# Mutating a nanobody against a Rhodococcus DUF7352 protein

The target is a DUF7352 domain-containing protein from Rhodococcus, possibly just one domain of it.

Target sequence: MHGPAAPVPAIHTSDYGIGDRAVRTRTIHRVNFEITDTVTVDLPTGARLLHVAPCRQHPDRRIDLWYECRVGVPARPHTLHVEGTGHPIVDDALYVGTVVASNGLVWHVYLDARLAQEVVLP

Starting nanobody: EVQLQESGGGLVQAGGSLRLSCAASGSISDFSWAGWYRQAPGKQREVVAVILSSGSTNYVDSVKGRFTISRDNAKNTVYLQMNSLKPEDTAVYYCNVFRGGYSSSEEWGKGTLVTVSS

The target's site combines strands, bearing E34, T38, E83, L105 and W107, with loops bearing I35, T36, D37, R61 and H87. The nanobody meets it with its three CDR loops and some framework. Numbering is sequential along each chain, without an antibody scheme, and mutations are always in the binder. Everything said here about structures and binding comes from computational prediction, not measurement.

## 1. S32G

S32G in CDR1 leaves the score about level with the start. Serine hydrogen-bonds to the target's E34, whereas glycine only grazes target T36. That bond seems dispensable, though a new one from binder S56 to the backbone of target G84 may compensate. The start remains the best design so far.

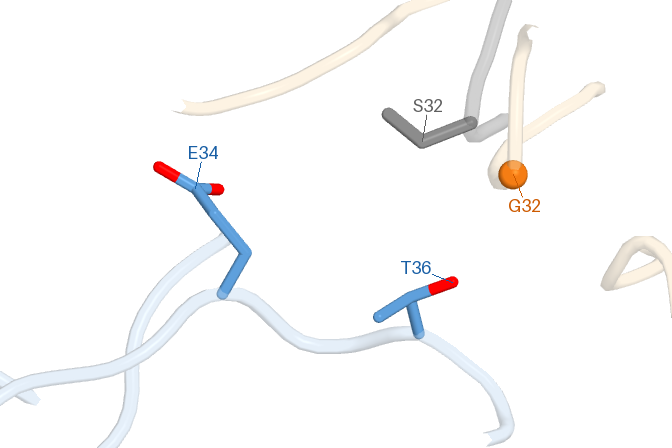
S32G near target E34 and T36, with the old side chain gray, the new one orange and target residues blue. Dashes in these pictures mark polar contacts in a single prediction; the text counts only contacts that most of the models share.

## 2. L52Y and G101K

Combining L52Y in CDR2 with G101K in CDR3 is far inferior by the score. Leucine packed against the target's T36, D37 and W107, and glycine's backbone bonded to target E34. No reliable complex is predicted; either larger side chain might crowd the interface.

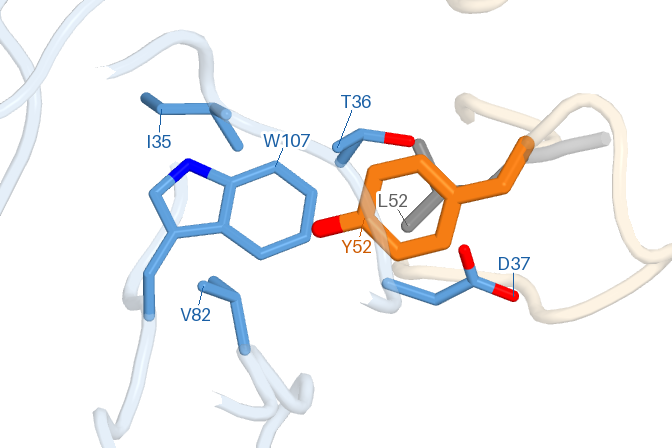
L52Y beside target T36, D37 and W107.

## 3. L52P and S56T

By the score, L52P with S56T is far inferior to the start, and its placement is uncertain. Proline could distort CDR2 where leucine packed, while threonine's methyl could disturb serine's hydrogen bonds to the target's E83 and H87.

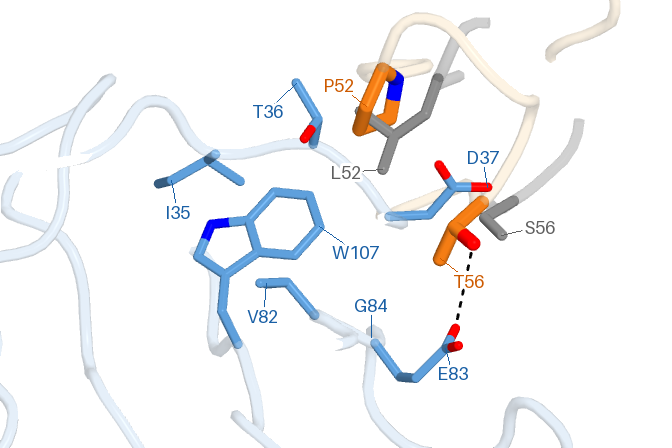
S56T and L52P near target D37, E83 and W107.

## 4. S54T and Y59P

S54T plus Y59P also proves far inferior, with no trustworthy pose. Binder S54 hydrogen-bonded to the target's D37, while binder Y59 only brushed target L105. Proline may disrupt the binder's own backbone, but neither mutation is isolated.

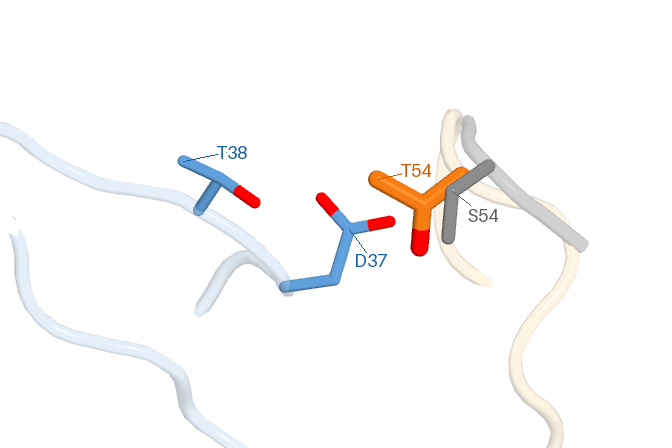
S54T by target D37 and T38, laid onto the earlier pose.

## 5. S32H and F98Q

With S32H and F98Q, the score is essentially unchanged. Histidine trades the bond to target E34 for packing on target T36. In CDR3, glutamine lies against target R61 as phenylalanine did, suggesting that this contact needs no ring. Neither mutation is kept.

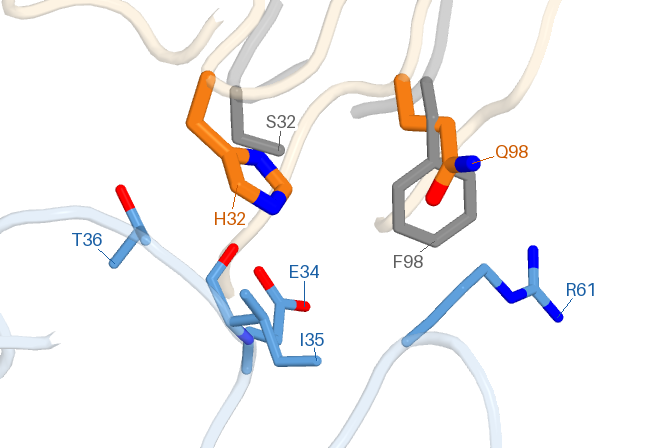
F98Q and S32H near target E34, T36 and R61.

## 6. L52M and E106Q

The L52M and E106Q design scores as far inferior and lacks a dependable pose. Methionine retains leucine's hydrophobic character, but neutral glutamine cannot form the salt bridge that CDR3's E106 made with target R61. The lost charge is a plausible cause.

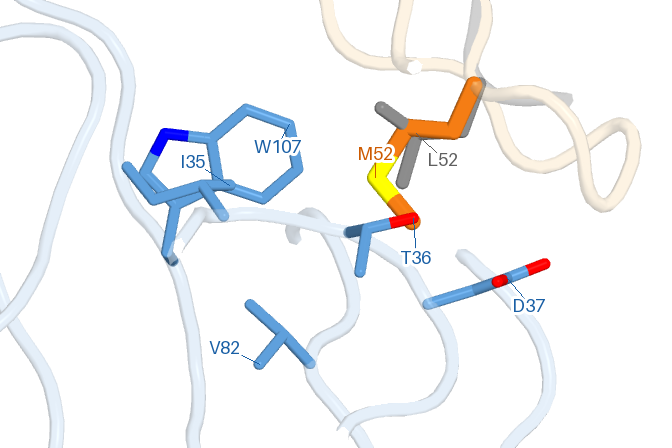
L52M near target D37 and W107, laid onto the earlier pose.

## 7. W33Q and A34L

W33Q and A34L, both in CDR1, give a design superior by the score. Tryptophan packed against the target's I35, R61, L105 and W107 and bonded to the backbone of I35. Glutamine keeps that bond and adds bonds to R61's backbone and side chain, as an amide can both donate and accept.

Binder position 34 has no steady target contact before or after, so any effect is probably indirect. CDR2 also gains contacts: L52 with target I35, S53 with target T36, and G55 with target D37. The mutations share the credit and carry forward in the best design so far.

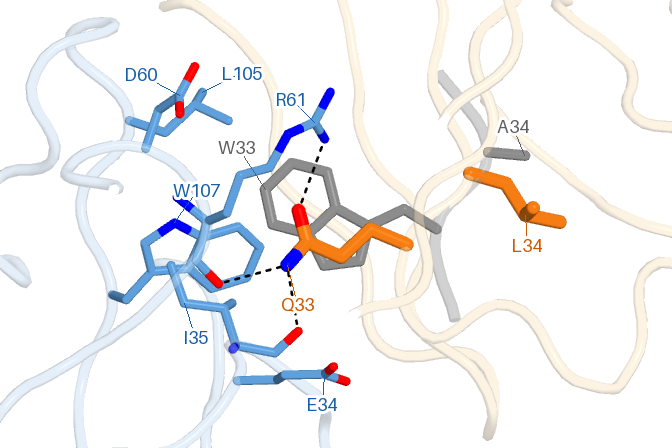
W33Q and A34L near target I35, R61, L105 and W107.

## 8. N58D

N58D alone, in CDR2, is far inferior to design 7 by the score. Asparagine packed on the target's G84, L105 and W107 and hydrogen-bonded to the backbone of target V106. The binder now adopts a different pose, with aspartate against target P74. The original patch probably disfavors a buried charge, and aspartate lacks the amide's hydrogen-bond donor.

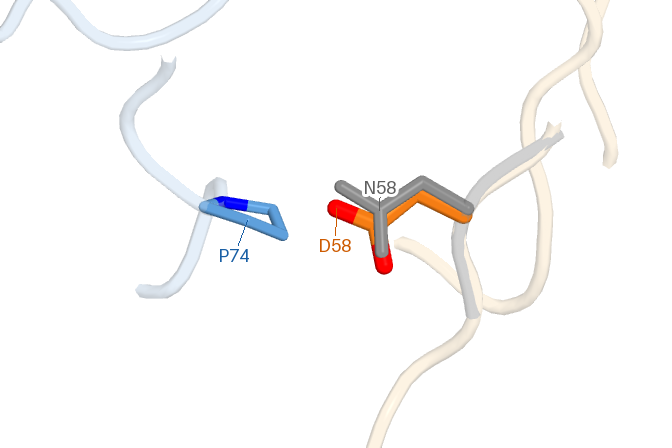
N58D by target P74, with the old binder laid onto the new pose.

## 9. N58D and F98Y

Pairing N58D with F98Y yields a far inferior score and no convincing complex. Tyrosine adds a hydroxyl to the ring beside target R61, but N58D alone was enough for a large drop, so little can be learned about F98Y.

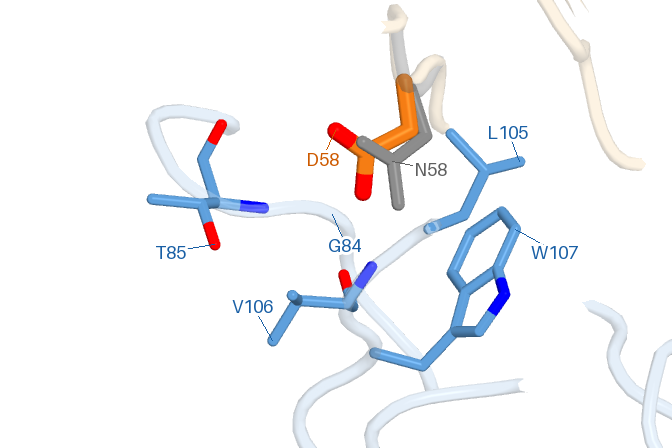
N58D near target L105, V106 and W107, laid onto the earlier pose.

## 10. L52Y and Y59F

The score rates L52Y with Y59F far inferior, and the pose is unreliable. Y59F only removes a hydroxyl at the interface's edge. L52Y has now appeared in two large drops, suggesting that tyrosine fits poorly among the target's I35, T36, D37 and W107.

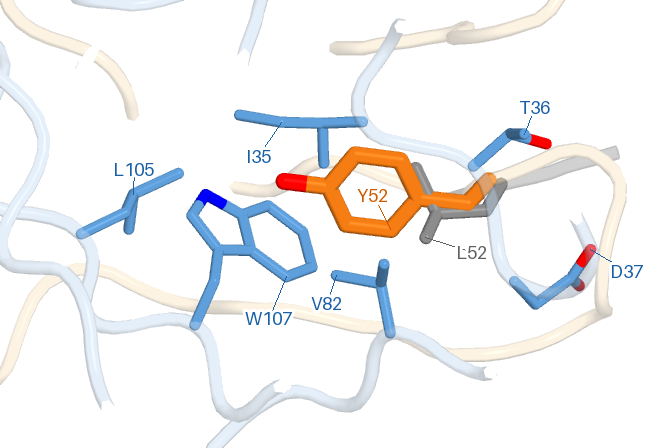
L52Y near target I35, D37 and W107, laid onto the earlier pose.

## 11. S54Q

S54Q is superior to design 7 by the score. Glutamine preserves serine's packing and backbone bond to the target's D37, and its longer side chain reaches target T38 for another hydrogen bond, the likely benefit. Framework Y37 also regains a bond to target R61, while binder S56 stops packing on target D37. This becomes the best design so far.

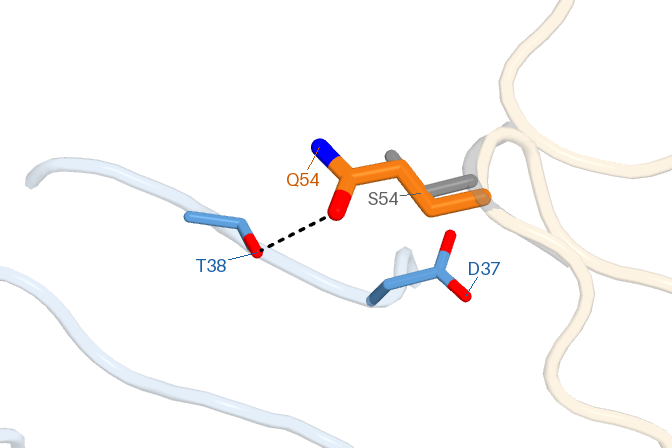
S54Q beside target D37 and T38.

## 12. G101H

G101H makes little difference to the score. Glycine only skimmed the target's E34 and R62 in design 11, and histidine finds no steady partner. The mutation is not carried forward.

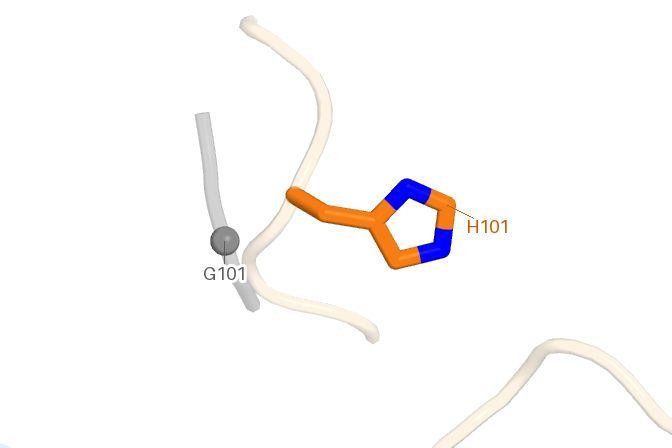
G101H, with no target residue close enough to draw.

## 13. S56D and F98L

Together, S56D and F98L are far inferior by the score, leaving the pose undetermined. Binder S56 bonded to the target's D37 and E83, so aspartate there probably meets repulsion from both acids. Leucine's replacement of the ring against target R61 may contribute too.

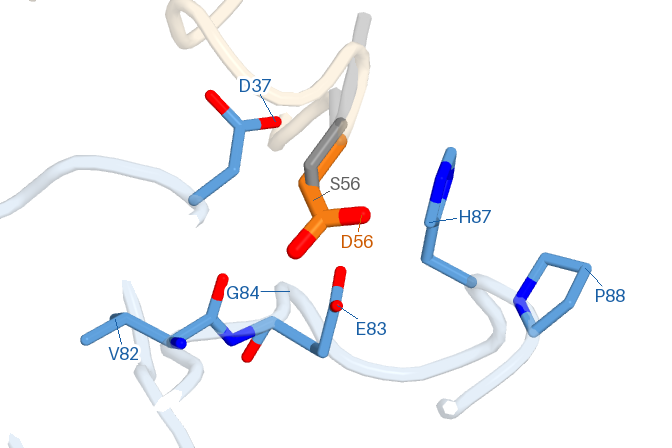
S56D near target D37, E83 and H87, laid onto the earlier pose.

## 14. L52M

On its own, L52M ties approximately with design 11 and is not kept. Flexible methionine packs on the same target residues as leucine, I35, T36, D37 and W107, although binder Q33 loses some contacts with target I35 and R61. This tolerance points toward E106Q as the problem in design 6, albeit on a different background.

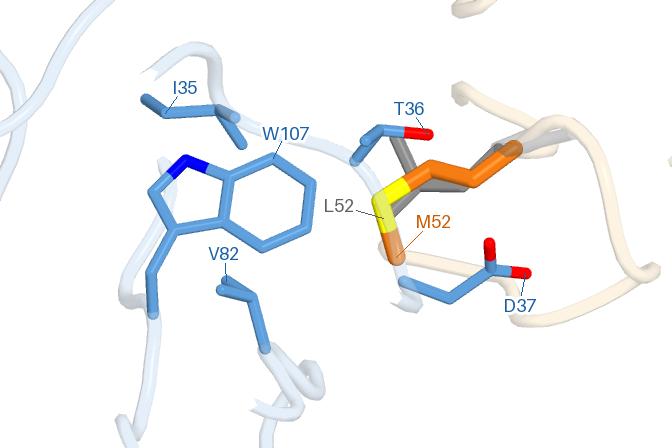
L52M among target I35, T36, D37 and W107.

## 15. S56Y and N58I

A far inferior score follows S56Y with N58I. Tyrosine maintains serine's bonds to the target's D37 and E83. Isoleucine still touches target L105 and W107 but loses G84 and the bond to V106's backbone, and binder V50 no longer packs on L105 or W107. Losing asparagine looks the likelier cause, though tyrosine's bulk may matter.

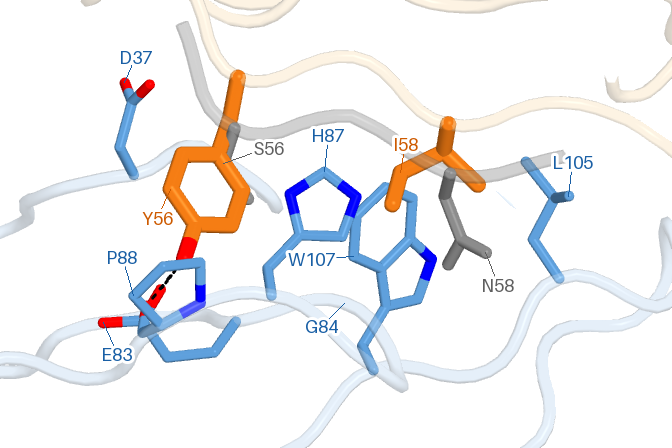
S56Y and N58I near target E83, H87, L105 and W107.

## 16. S32K and F98P

S32K with F98P is inferior to design 11 by the score. Lysine packs on the target's E34 and T36 but forms no salt bridge. Proline hardly reaches target R61, and binder Q33 and Y37 both lose hydrogen bonds to that arginine. Phenylalanine may have helped hold it in place.

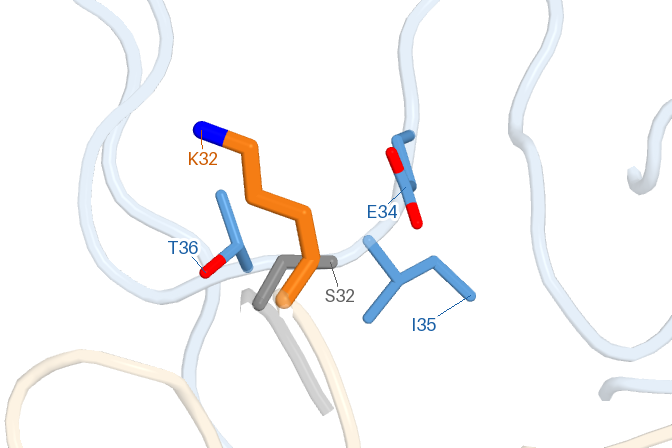
S32K near target E34, I35 and T36.

## 17. Q33Y

The score barely moves with Q33Y, so glutamine stays. Tyrosine still packs on the target's I35 and R61, but exchanges the hydrogen bonds to them for one to target N103. Glutamine's particular bonds therefore seem replaceable, which cautions against crediting them alone for design 7.

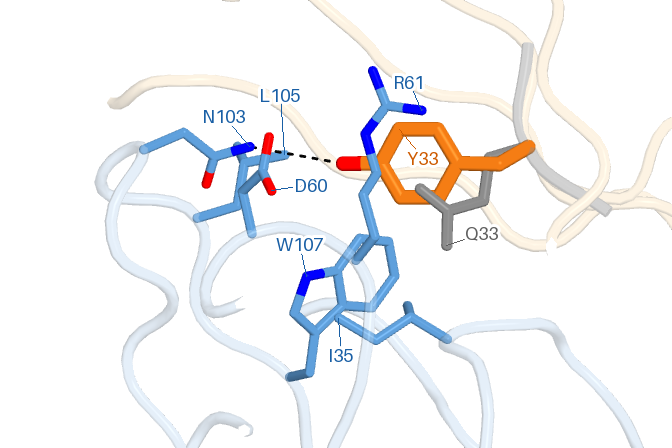
Q33Y near target I35, R61 and N103.

## 18. S32H and F98Y

By the score, S32H with F98Y is superior to design 11. Histidine replaces serine's bond to target E34 with packing on E34 and T36. Tyrosine stays against target R61 and also packs on and hydrogen-bonds to E34, while binder G100 loses its bond to that glutamate. Spanning both charged residues may explain the gain, but neither mutation is tested alone. Both enter the best design so far.

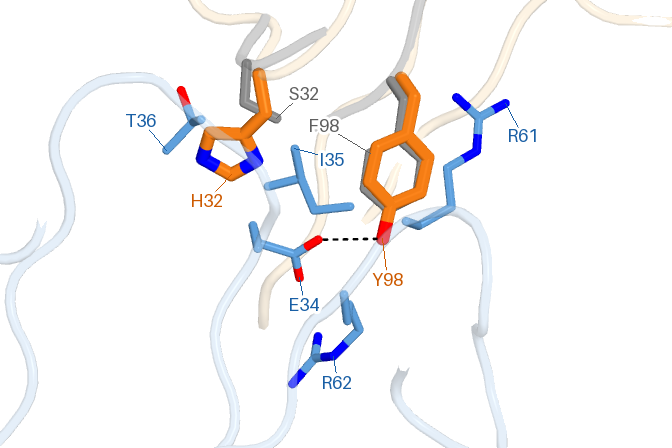
S32H and F98Y near target E34, T36 and R61.

## 19. L52M and Y98E

L52M plus Y98E comes out far inferior to design 18 by the score. Methionine keeps leucine's contacts, and binder Q33 loses the same ones as in design 14, where the score held. Suspicion thus falls on glutamate: it forms a salt bridge with target R61, but gives up tyrosine's contacts with target E34 and puts like charge near it.

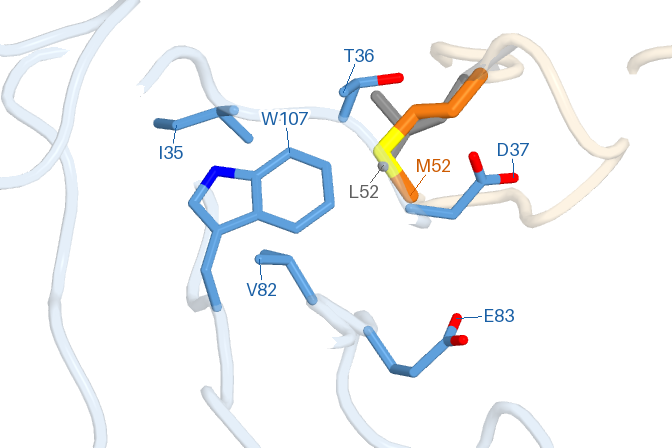
L52M near target I35, D37 and W107.

## What the target wants

Design 18 is the best overall, far superior to the start by the score and with a confidently predicted interface. It carries S32H, W33Q, A34L, S54Q and F98Y.

Final nanobody: EVQLQESGGGLVQAGGSLRLSCAASGSISDFHQLGWYRQAPGKQREVVAVILSQGSTNYVDSVKGRFTISRDNAKNTVYLQMNSLKPEDTAVYYCNVYRGGYSSSEEWGKGTLVTVSS

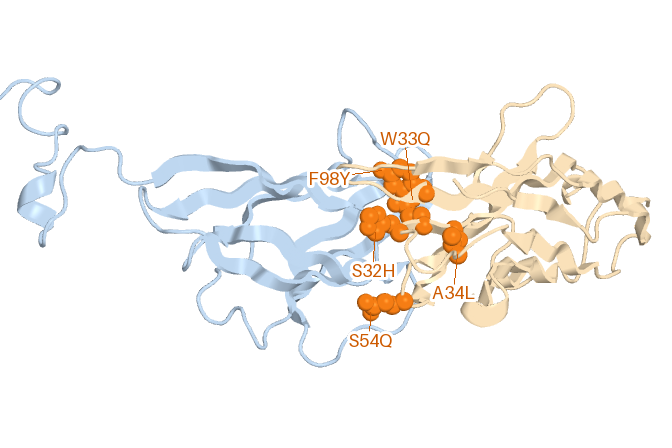
The final complex, with the target pale blue, the binder pale orange and side chains that differ from the start as orange spheres.

The predictions favor a CDR2 that combines packing with neutral hydrogen bonding. Binder position 52 suits leucine or methionine against target W107, Q54 reaches target T38, and S56 sits between target D37 and E83. Binder N58 bonds to the target's backbone and, with V47 and V50, covers the patch around target L105.

Around target R61, they favor keeping the binder's E106 and Y37, with glutamine or tyrosine at 33 and L34 alongside. Binder Y98, paired with H32, links this region to target E34. Binder positions 32 and 101 appear comparatively tolerant.

The predictions argue most directly against aspartate at binder position 58. Paired mutations also caution against acids at 56 or 98, tyrosine at 52, isoleucine at 58, proline at 52, 59 or 98, and removing the charge at 106.